Shaping a small helical binder against a DUF5069 protein

A phenylalanine on one of the target's helices stands out at this site, its ring touched by both the first and third helices of the binder. The target is a DUF5069 domain-containing protein from Verrucomicrobiota, possibly just one domain of it, and the binder has 77 residues.

Target sequence: MFDAKDSAFLAGSGCTTQELFDFVDDCLGYGDFDFETVLEVTAIRREYFLNVMHGKPSGRVVQMSELPAKSAMVDGIAWLPRLIAKARIKLRGEMNPDLMYGCAGDRPFLREHGMTLPQFLQLVRDKGDDNRAIVEAVKKAAVRN

Starting binder: SEFERLRAARREAVAEVRRYLEENPDASVEEANREFRRIFRRHAAEVLRNASPAVRRRYEEDVELMILLVALARALR

Predicted starting complex, target first:
């Protein structure tokens, strides 16, 4: 259990102790425990919380039915619409406990397209609601891969 | 940029922390946390010499988050 100091630190970064616990637990479950990835993803989320959300939590948790289907496509690229939605949900702190940014589908997709979890999250953070720019950046990264 | 250099230093620090933990499985929590702070400071020393307040704050938060992550990883095993 986290003490009050740890909880206050996380709250000031827009993260709950449960959210961090769940992310670490999921990473360990995949056998790919990479502190660097966890630190980088959390740092991007913290920057978003402080600078875009102005330190104000959204208070919303997204329902699983709100996500694009796994088969949904953009420019013939399956998975990408769902992954963009998940990245936005991660940035806003709206993750459902049954939903993970960096799940078994996300990791091979990003590897195939020459990107890491923190890189893609940063891309989505930088482009905001500009879906076209995100898709073009993914296509460009895949060519270099 | 300052943030890119901090990120590179963090990557190296995390790699060394991982090696430290593998080599020192019996280290107390207090000993390990002291060593994590030393490792992070050593790798970030050059970046921090003229760091902006924002970069310095990010560094401090990275150290505290690493300490929390190690504690969680131990508890979940």
């Amino acid at each position: 259990m986290f003490d009050a100091k740890d909880s206050a630190f996380l709250a000031g970064s827009g993260c709950t102790t449960q959210e961090l616990f769940d992310f670490v637990d999921d990473c360990l479950g995949y056998g790919d425990f990479d502190f660097e990835t966890v630190l980088e993803v959390t740092a991007i989320r913290r920057e978003y919380f402080l600078n875009v959300m102005h330190g104000k939590p959204s208070g919303r948790v997204v329902q699983m039915s709100e996500l694009p289907a796994k088969s949904a496509m953009v420019d013939g690229i399956a998975w990408l619409p769902r992954l963009i939605a998940k990245a936005r949900i991660k940035l806003r702190g709206e993750m459902n406990p049954d939903l993970m940014y960096g799940c078994a589908g996300d990791r091979p997709f990003l590897r195939e397209h020459g990107m890491t979890l923190p890189q893609f999250l940063q891309l989505v953070r930088d482009k905001g609601d500009d879906n076209r720019a995100i898709v073009e950046a993914v296509k460009k990264a895949a060519v270099r891969n | 940029s300052e943030f890119e250099r901090l990120r590179a230093a963090r990557r190296e620090a995390v790699a060394e922390v991982r090696r430290y933990l593998e080599e020192n499985p019996d280290a107390s929590v207090e000993e390990a946390n002291r060593e994590f702070r030393r490792i992070f400071r050593r790798h970030a020393a050059e970046v921090l010499r003229n760091a902006s307040p924002a970069v310095r704050r990010r560094y401090e938060e990275d150290v505290e988050l690493m300490i929390l992550l190690v504690a969680l990883a131990r508890a979940l095993r």

That phenylalanine is the target's Phe35. Along with Phe9, Leu20, Val24 and Leu39, it forms a greasy surface for the binder's third helix, bordered by charged residues such as Glu36, Glu40 and Arg46. All the structures and outcomes here are computed, and none is measured. Each design is made from, and compared with, the best so far, which we call the working design.

1. True or false: R58K changes binding to the target very little. False; binding is predicted to deteriorate. The binder's Arg58, on the third helix, sits near the like charge of the target's Arg46. Lysine keeps that charge, yet the model can no longer place the binder with confidence, so no contact explains the loss.

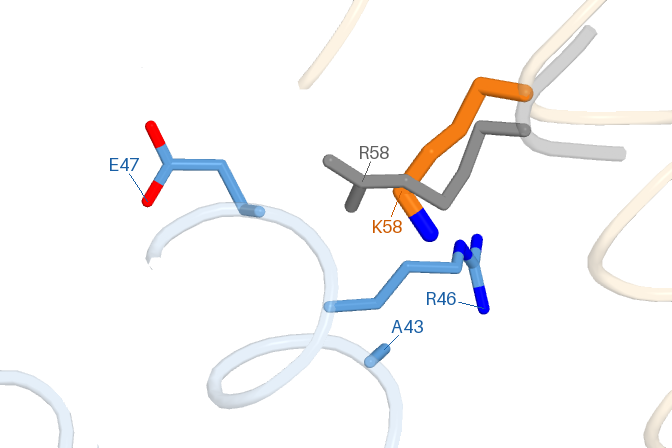
R58K near the target's Ala43, Arg46 and Glu47, with the old side chain in gray, the new one in orange and target residues in blue. Only one of the repeated predictions is pictured each time, with dashes for its possible hydrogen bonds; only those that persist from model to model count as bonds in the text.

2. Would the binder bind better or worse after E64F? Neither; predicted binding is similar. The binder's Glu64, on the third helix, rests against the target's Phe9, and phenylalanine reaches Lys5 and Asp6 as well. Meanwhile the binder's Leu68 loses touch with the target's Phe9 and Leu10, so gain and loss may cancel.

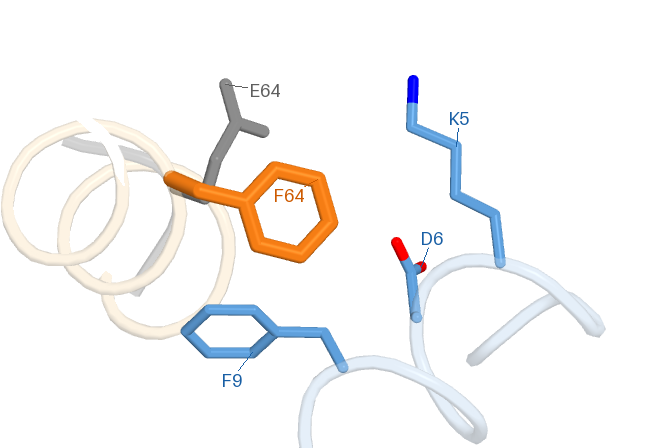
E64F beside the target's Lys5, Asp6 and Phe9.

3. What does A73V do to binding? It greatly enhances it, by prediction. The binder's Ala73, on the third helix, lies against the target's Phe33 and Phe35. Valine keeps both and reaches Leu28, probably filling hydrophobic space that a lone methyl group leaves open. On the binder's first helix, Arg7 gains a salt bridge to the target's Glu40, while Arg18 meets Phe35 and hydrogen-bonds to the Phe33 backbone. This becomes the working design.

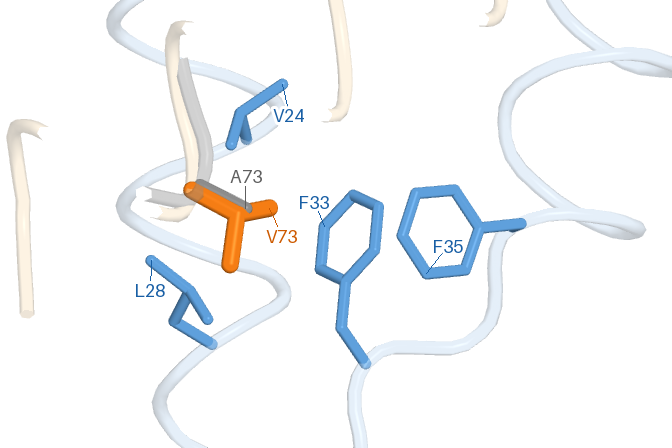
A73V among the target's Val24, Leu28, Phe33 and Phe35.

4. Does the R10Q design outperform the working design? No, it is predicted to underperform. From the first helix, the binder's Arg10 forms salt bridges with the target's Glu36 and Glu40 and lies against Leu39. Glutamine, shorter and neutral, holds no lasting contact, and the binder's Arg18 loses its backbone hydrogen bond. This acidic patch seems to need a long, positive partner.

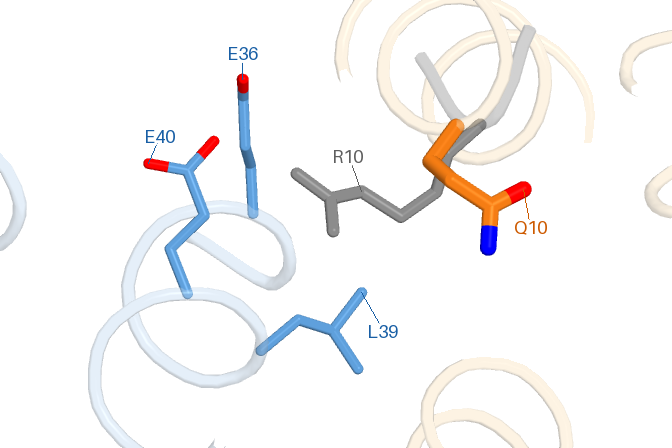
R10Q facing the target's Glu36, Leu39 and Glu40.

5. Is L76K worth making? Probably not; binding is predicted to fall. At the end of the third helix, the binder's Leu76 nestles among the target's Phe21, Val24, Asp25 and Leu28. Lysine gains a salt bridge to Asp25 but gives up Val24. The ion pair apparently cannot pay for putting a charge in a mostly greasy spot.

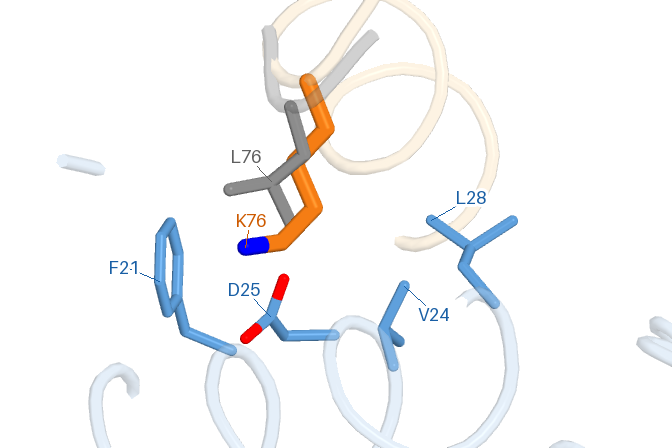
L76K among the target's Phe21, Val24, Asp25 and Leu28.

6. True or false: D62N leaves binding much as it is. False; predicted binding deteriorates sharply. The binder's Asp62, on the third helix, only grazes the target's Leu39 in the working design, yet its neutral counterpart leaves the complex without a reliable predicted arrangement. So light a contact cannot explain this. The charge may matter, since Asp62 pairs with the target's Arg46 in the starting design.

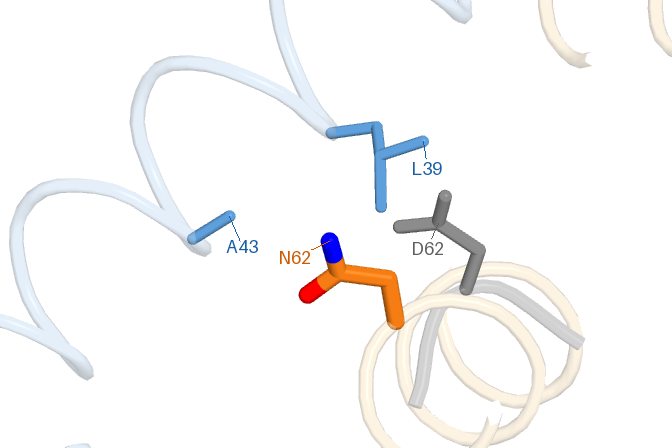
D62N near the target's Leu39 and Ala43.

7. Better or worse after D62R? Much worse, the prediction says. The binder's small acid beside the target's Leu39 becomes a long base, and again the binder cannot be confidently docked. Both replacements remove the negative charge, which suggests a need for it, though neither shows what it does.

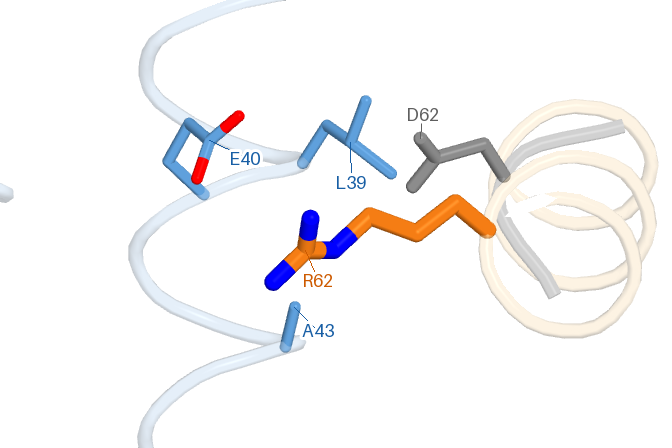
D62R near the target's Leu39, Glu40 and Ala43.

8. What is the consequence of A75T? Reduced binding is expected. The binder's Ala75, late in the third helix, touches the target's Met1, and threonine does the same, so the contacts offer no explanation. Threonine branches close to the backbone and suits a helix less well than alanine, which may be the cost.

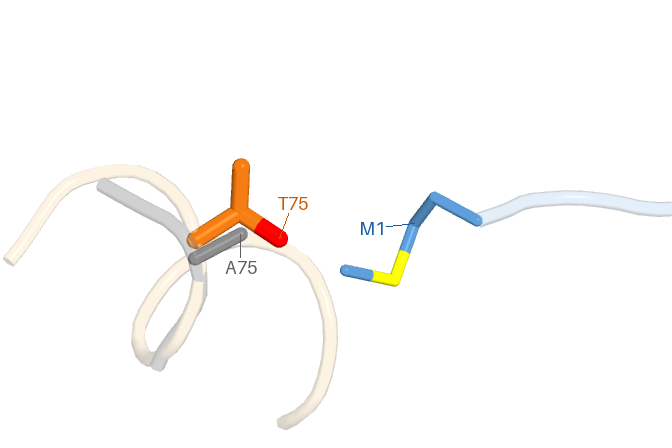
A75T beside the target's Met1.

9. Does M66P bind better than the working design? No, it is predicted to do far worse. The binder's Met66 leans on the target's Phe35 from the middle of the third helix. With proline, no trustworthy complex emerges. Proline lacks the backbone hydrogen that a helix needs, so it probably distorts the binder's main contact surface.

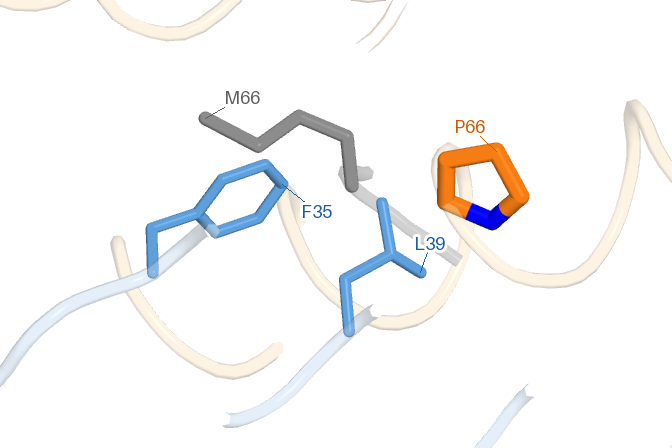
M66P near the target's Phe35 and Leu39.

10. Is R18M worth it? Probably not; a drop in binding is predicted. The binder's Arg18, on the first helix, touches the target's Phe35 and hydrogen-bonds to the Phe33 backbone. Methionine keeps only the ring contact. The binder's Val14 also slips off the target's Phe35, and its Leu65 off Leu20, so the cost may lie in this wider loosening as much as in the missing bond.

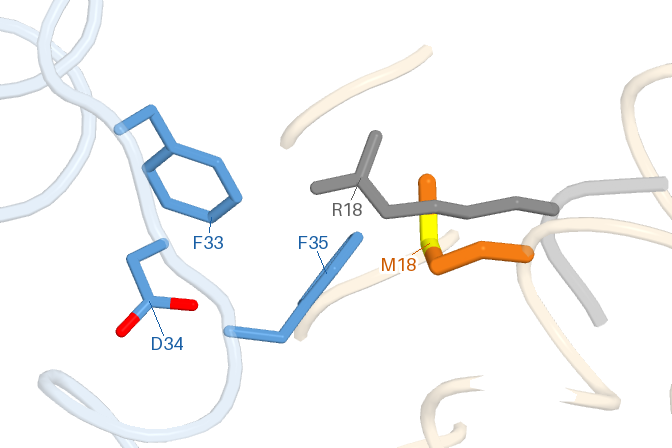
R18M beside the target's Phe33, Asp34 and Phe35.

11. True or false: E61H makes very little difference to binding. False; predicted binding improves. The binder's Glu61, on the third helix, lies against the target's Phe9 and Arg46, forming a salt bridge with the latter. Histidine gives up the bridge, still touches both, and adds a hydrogen bond to Ser13. A polar ring plausibly suits this mixed surface. The binder's Leu68 also takes over from Leu65 at the target's Leu20, and its Arg57 comes near the like-charged Arg46. The working design now carries A73V/E61H.

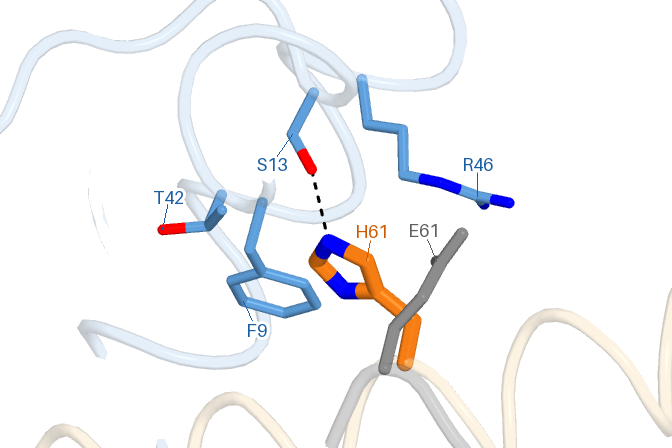
E61H among the target's Phe9, Ser13, Thr42 and Arg46.

12. Would A71G help or hurt? Neither; binding should be similar in the model. Position 71 of the binder's third helix makes no lasting target contact as alanine or glycine. The binder's Leu68 loses the target's Leu20, apparently at little cost. The swap is not kept.

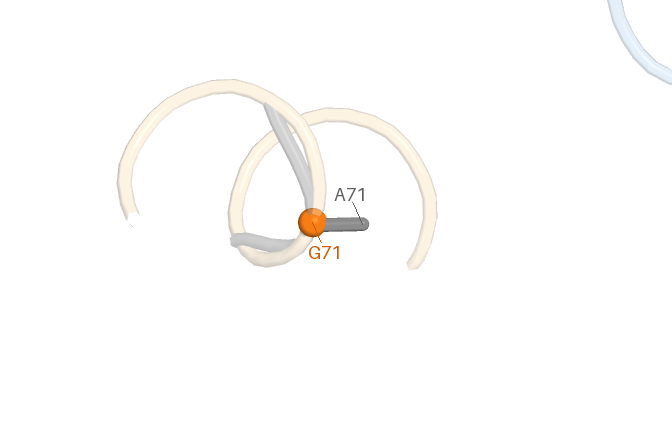
A71G, with no target residue close enough to be drawn.

13. What does R18Y/L69T mean for binding? A predicted reduction. At binder position 18, tyrosine keeps arginine's contact with the target's Phe35 and hydrogen-bonds to that residue's backbone. On the binder's third helix, Leu69 covers the target's Leu20, Phe35, Val38 and Leu39; threonine gains Phe33 but loses Leu20 and Leu39. A small polar residue in this greasy centre is the likelier culprit, but the swaps are not tested apart.

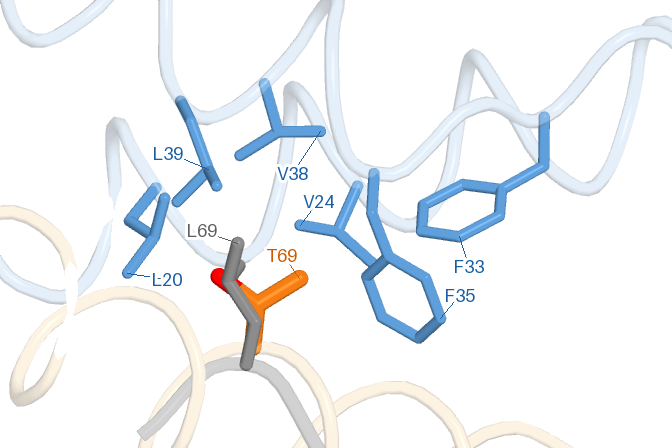
L69T among the target's Leu20, Phe33, Phe35, Val38 and Leu39.

14. Does R41D outperform the working design? No, it falls short in the prediction. Position 41, on the binder's second helix, has no steady hold on the target with either residue, though the binder's Met66 loses the target's Leu39. The contacts explain little; reversing the charge may disturb the binder's own structure.

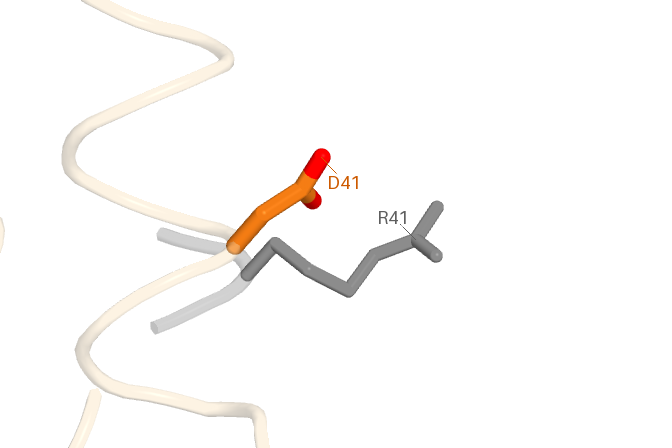
R41D, with no target residue near enough to be shown.

15. Is R7D/L65Q worth trying? Probably not; binding is expected to weaken. The binder's Arg7 forms a salt bridge with the target's Glu40, whereas aspartate merely brushes Glu36, another acid. On the binder's third helix, glutamine keeps Leu65's contacts with the target's Phe9 and Leu39 but loses Thr42. The binder's Arg58 also loses a bridge to the target's Glu40. Charge repulsion, poorer hydrophobic packing or both could be responsible.

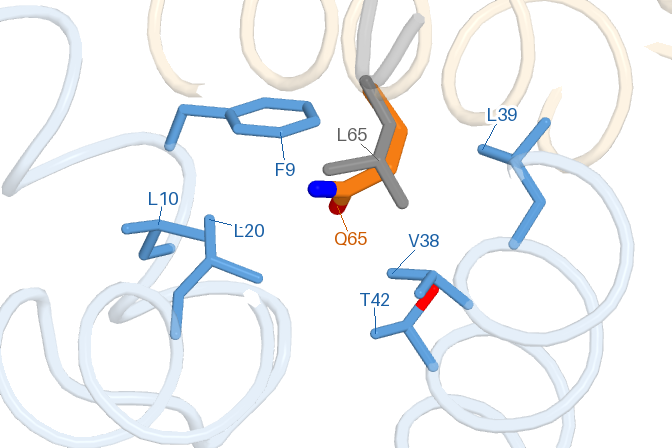
L65Q among the target's Phe9, Leu20, Leu39 and Thr42.

16. True or false: R18E/E64G changes binding very little. True, as predicted. The binder's Arg18 has already lost its backbone hydrogen bond in the working design, and glutamate touches the target's Phe35 just as arginine does. Glycine at binder position 64 all but drops the contact with the target's Phe9. Either both positions are tolerant here or the effects offset each other. The working design stays.

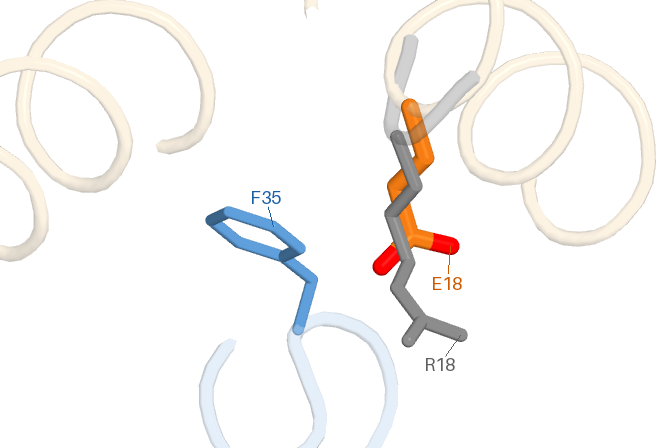
R18E beside the target's Phe35.

17. Better or worse after H43N/E64R? Better, according to the model. Position 43, on the binder's second helix, has no steady target contact before or after. At binder position 64, arginine keeps the target's Phe9 and adds a salt bridge to Asp6, which glutamate would repel. That is the visible chemical gain, though neither swap is isolated. The binder's Arg11 and Val14 also meet the target's Glu36, its Leu21 replaces Arg18 on Phe35, and its Leu69 loses Leu39. Both swaps join the working design.

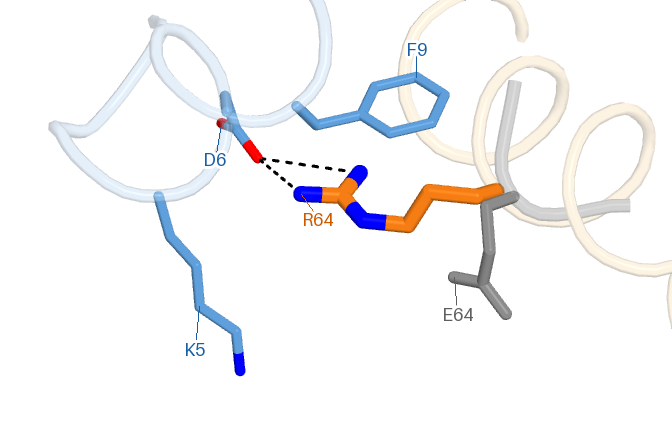
E64R beside the target's Lys5, Asp6 and Phe9.

18. How does A75Q affect binding? Predicted binding is essentially unaltered. Glutamine trades the packing of the binder's Ala75 against the target's Met1 for a hydrogen bond to its backbone. The binder's Val17 gains the target's Phe35, while its Leu76 loses Val24. Glutamine suits a helix better than threonine, which may be why it is tolerated, but it is not kept.

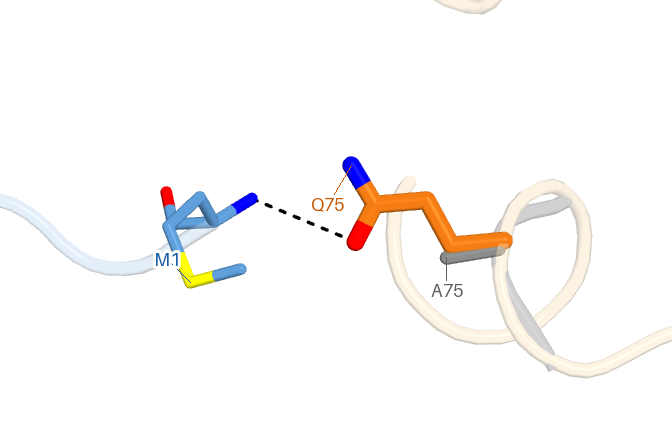
A75Q beside the target's Met1.

The best design overall is therefore A73V/E61H/H43N/E64R, with a confidently modelled interface and far better predicted binding than the start.

Final binder: SEFERLRAARREAVAEVRRYLEENPDASVEEANREFRRIFRRNAAEVLRNASPAVRRRYEHDVRLMILLVALVRALR

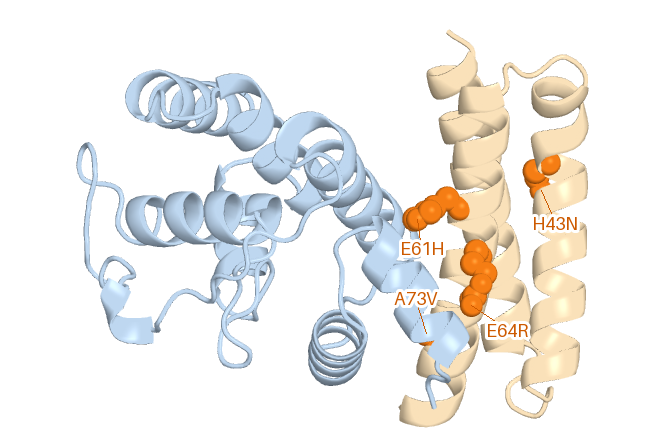
The whole final complex, with the target in pale blue, the binder in pale orange and side chains that differ from the start as orange spheres.

So what does this target want from a binder? The predictions favor an unbroken third helix with a hydrophobic face: binder Leu65, Met66, Leu68, Leu69, Leu72 and Leu76 covering the target from Phe2 and Phe9 across Leu20 and Val24 to Phe35 and Leu39. At binder position 73 they strongly favor valine over alanine, next to the target's Phe33 and Phe35.

Around that face, they favor arginine at binder position 10, and probably 7, for the target's Glu36 and Glu40, and histidine at 61 for Phe9, Ser13 and Arg46. Arginine at 64, opposite the target's Asp6, looks helpful, though it comes paired with Asn43. They also favor keeping the binder's Arg41, Arg58 and especially Asp62, for reasons the contacts leave unclear. They disfavor proline within the contact helix, threonine at 75, a charge at 76 and, less certainly, polar side chains at 65 and 69.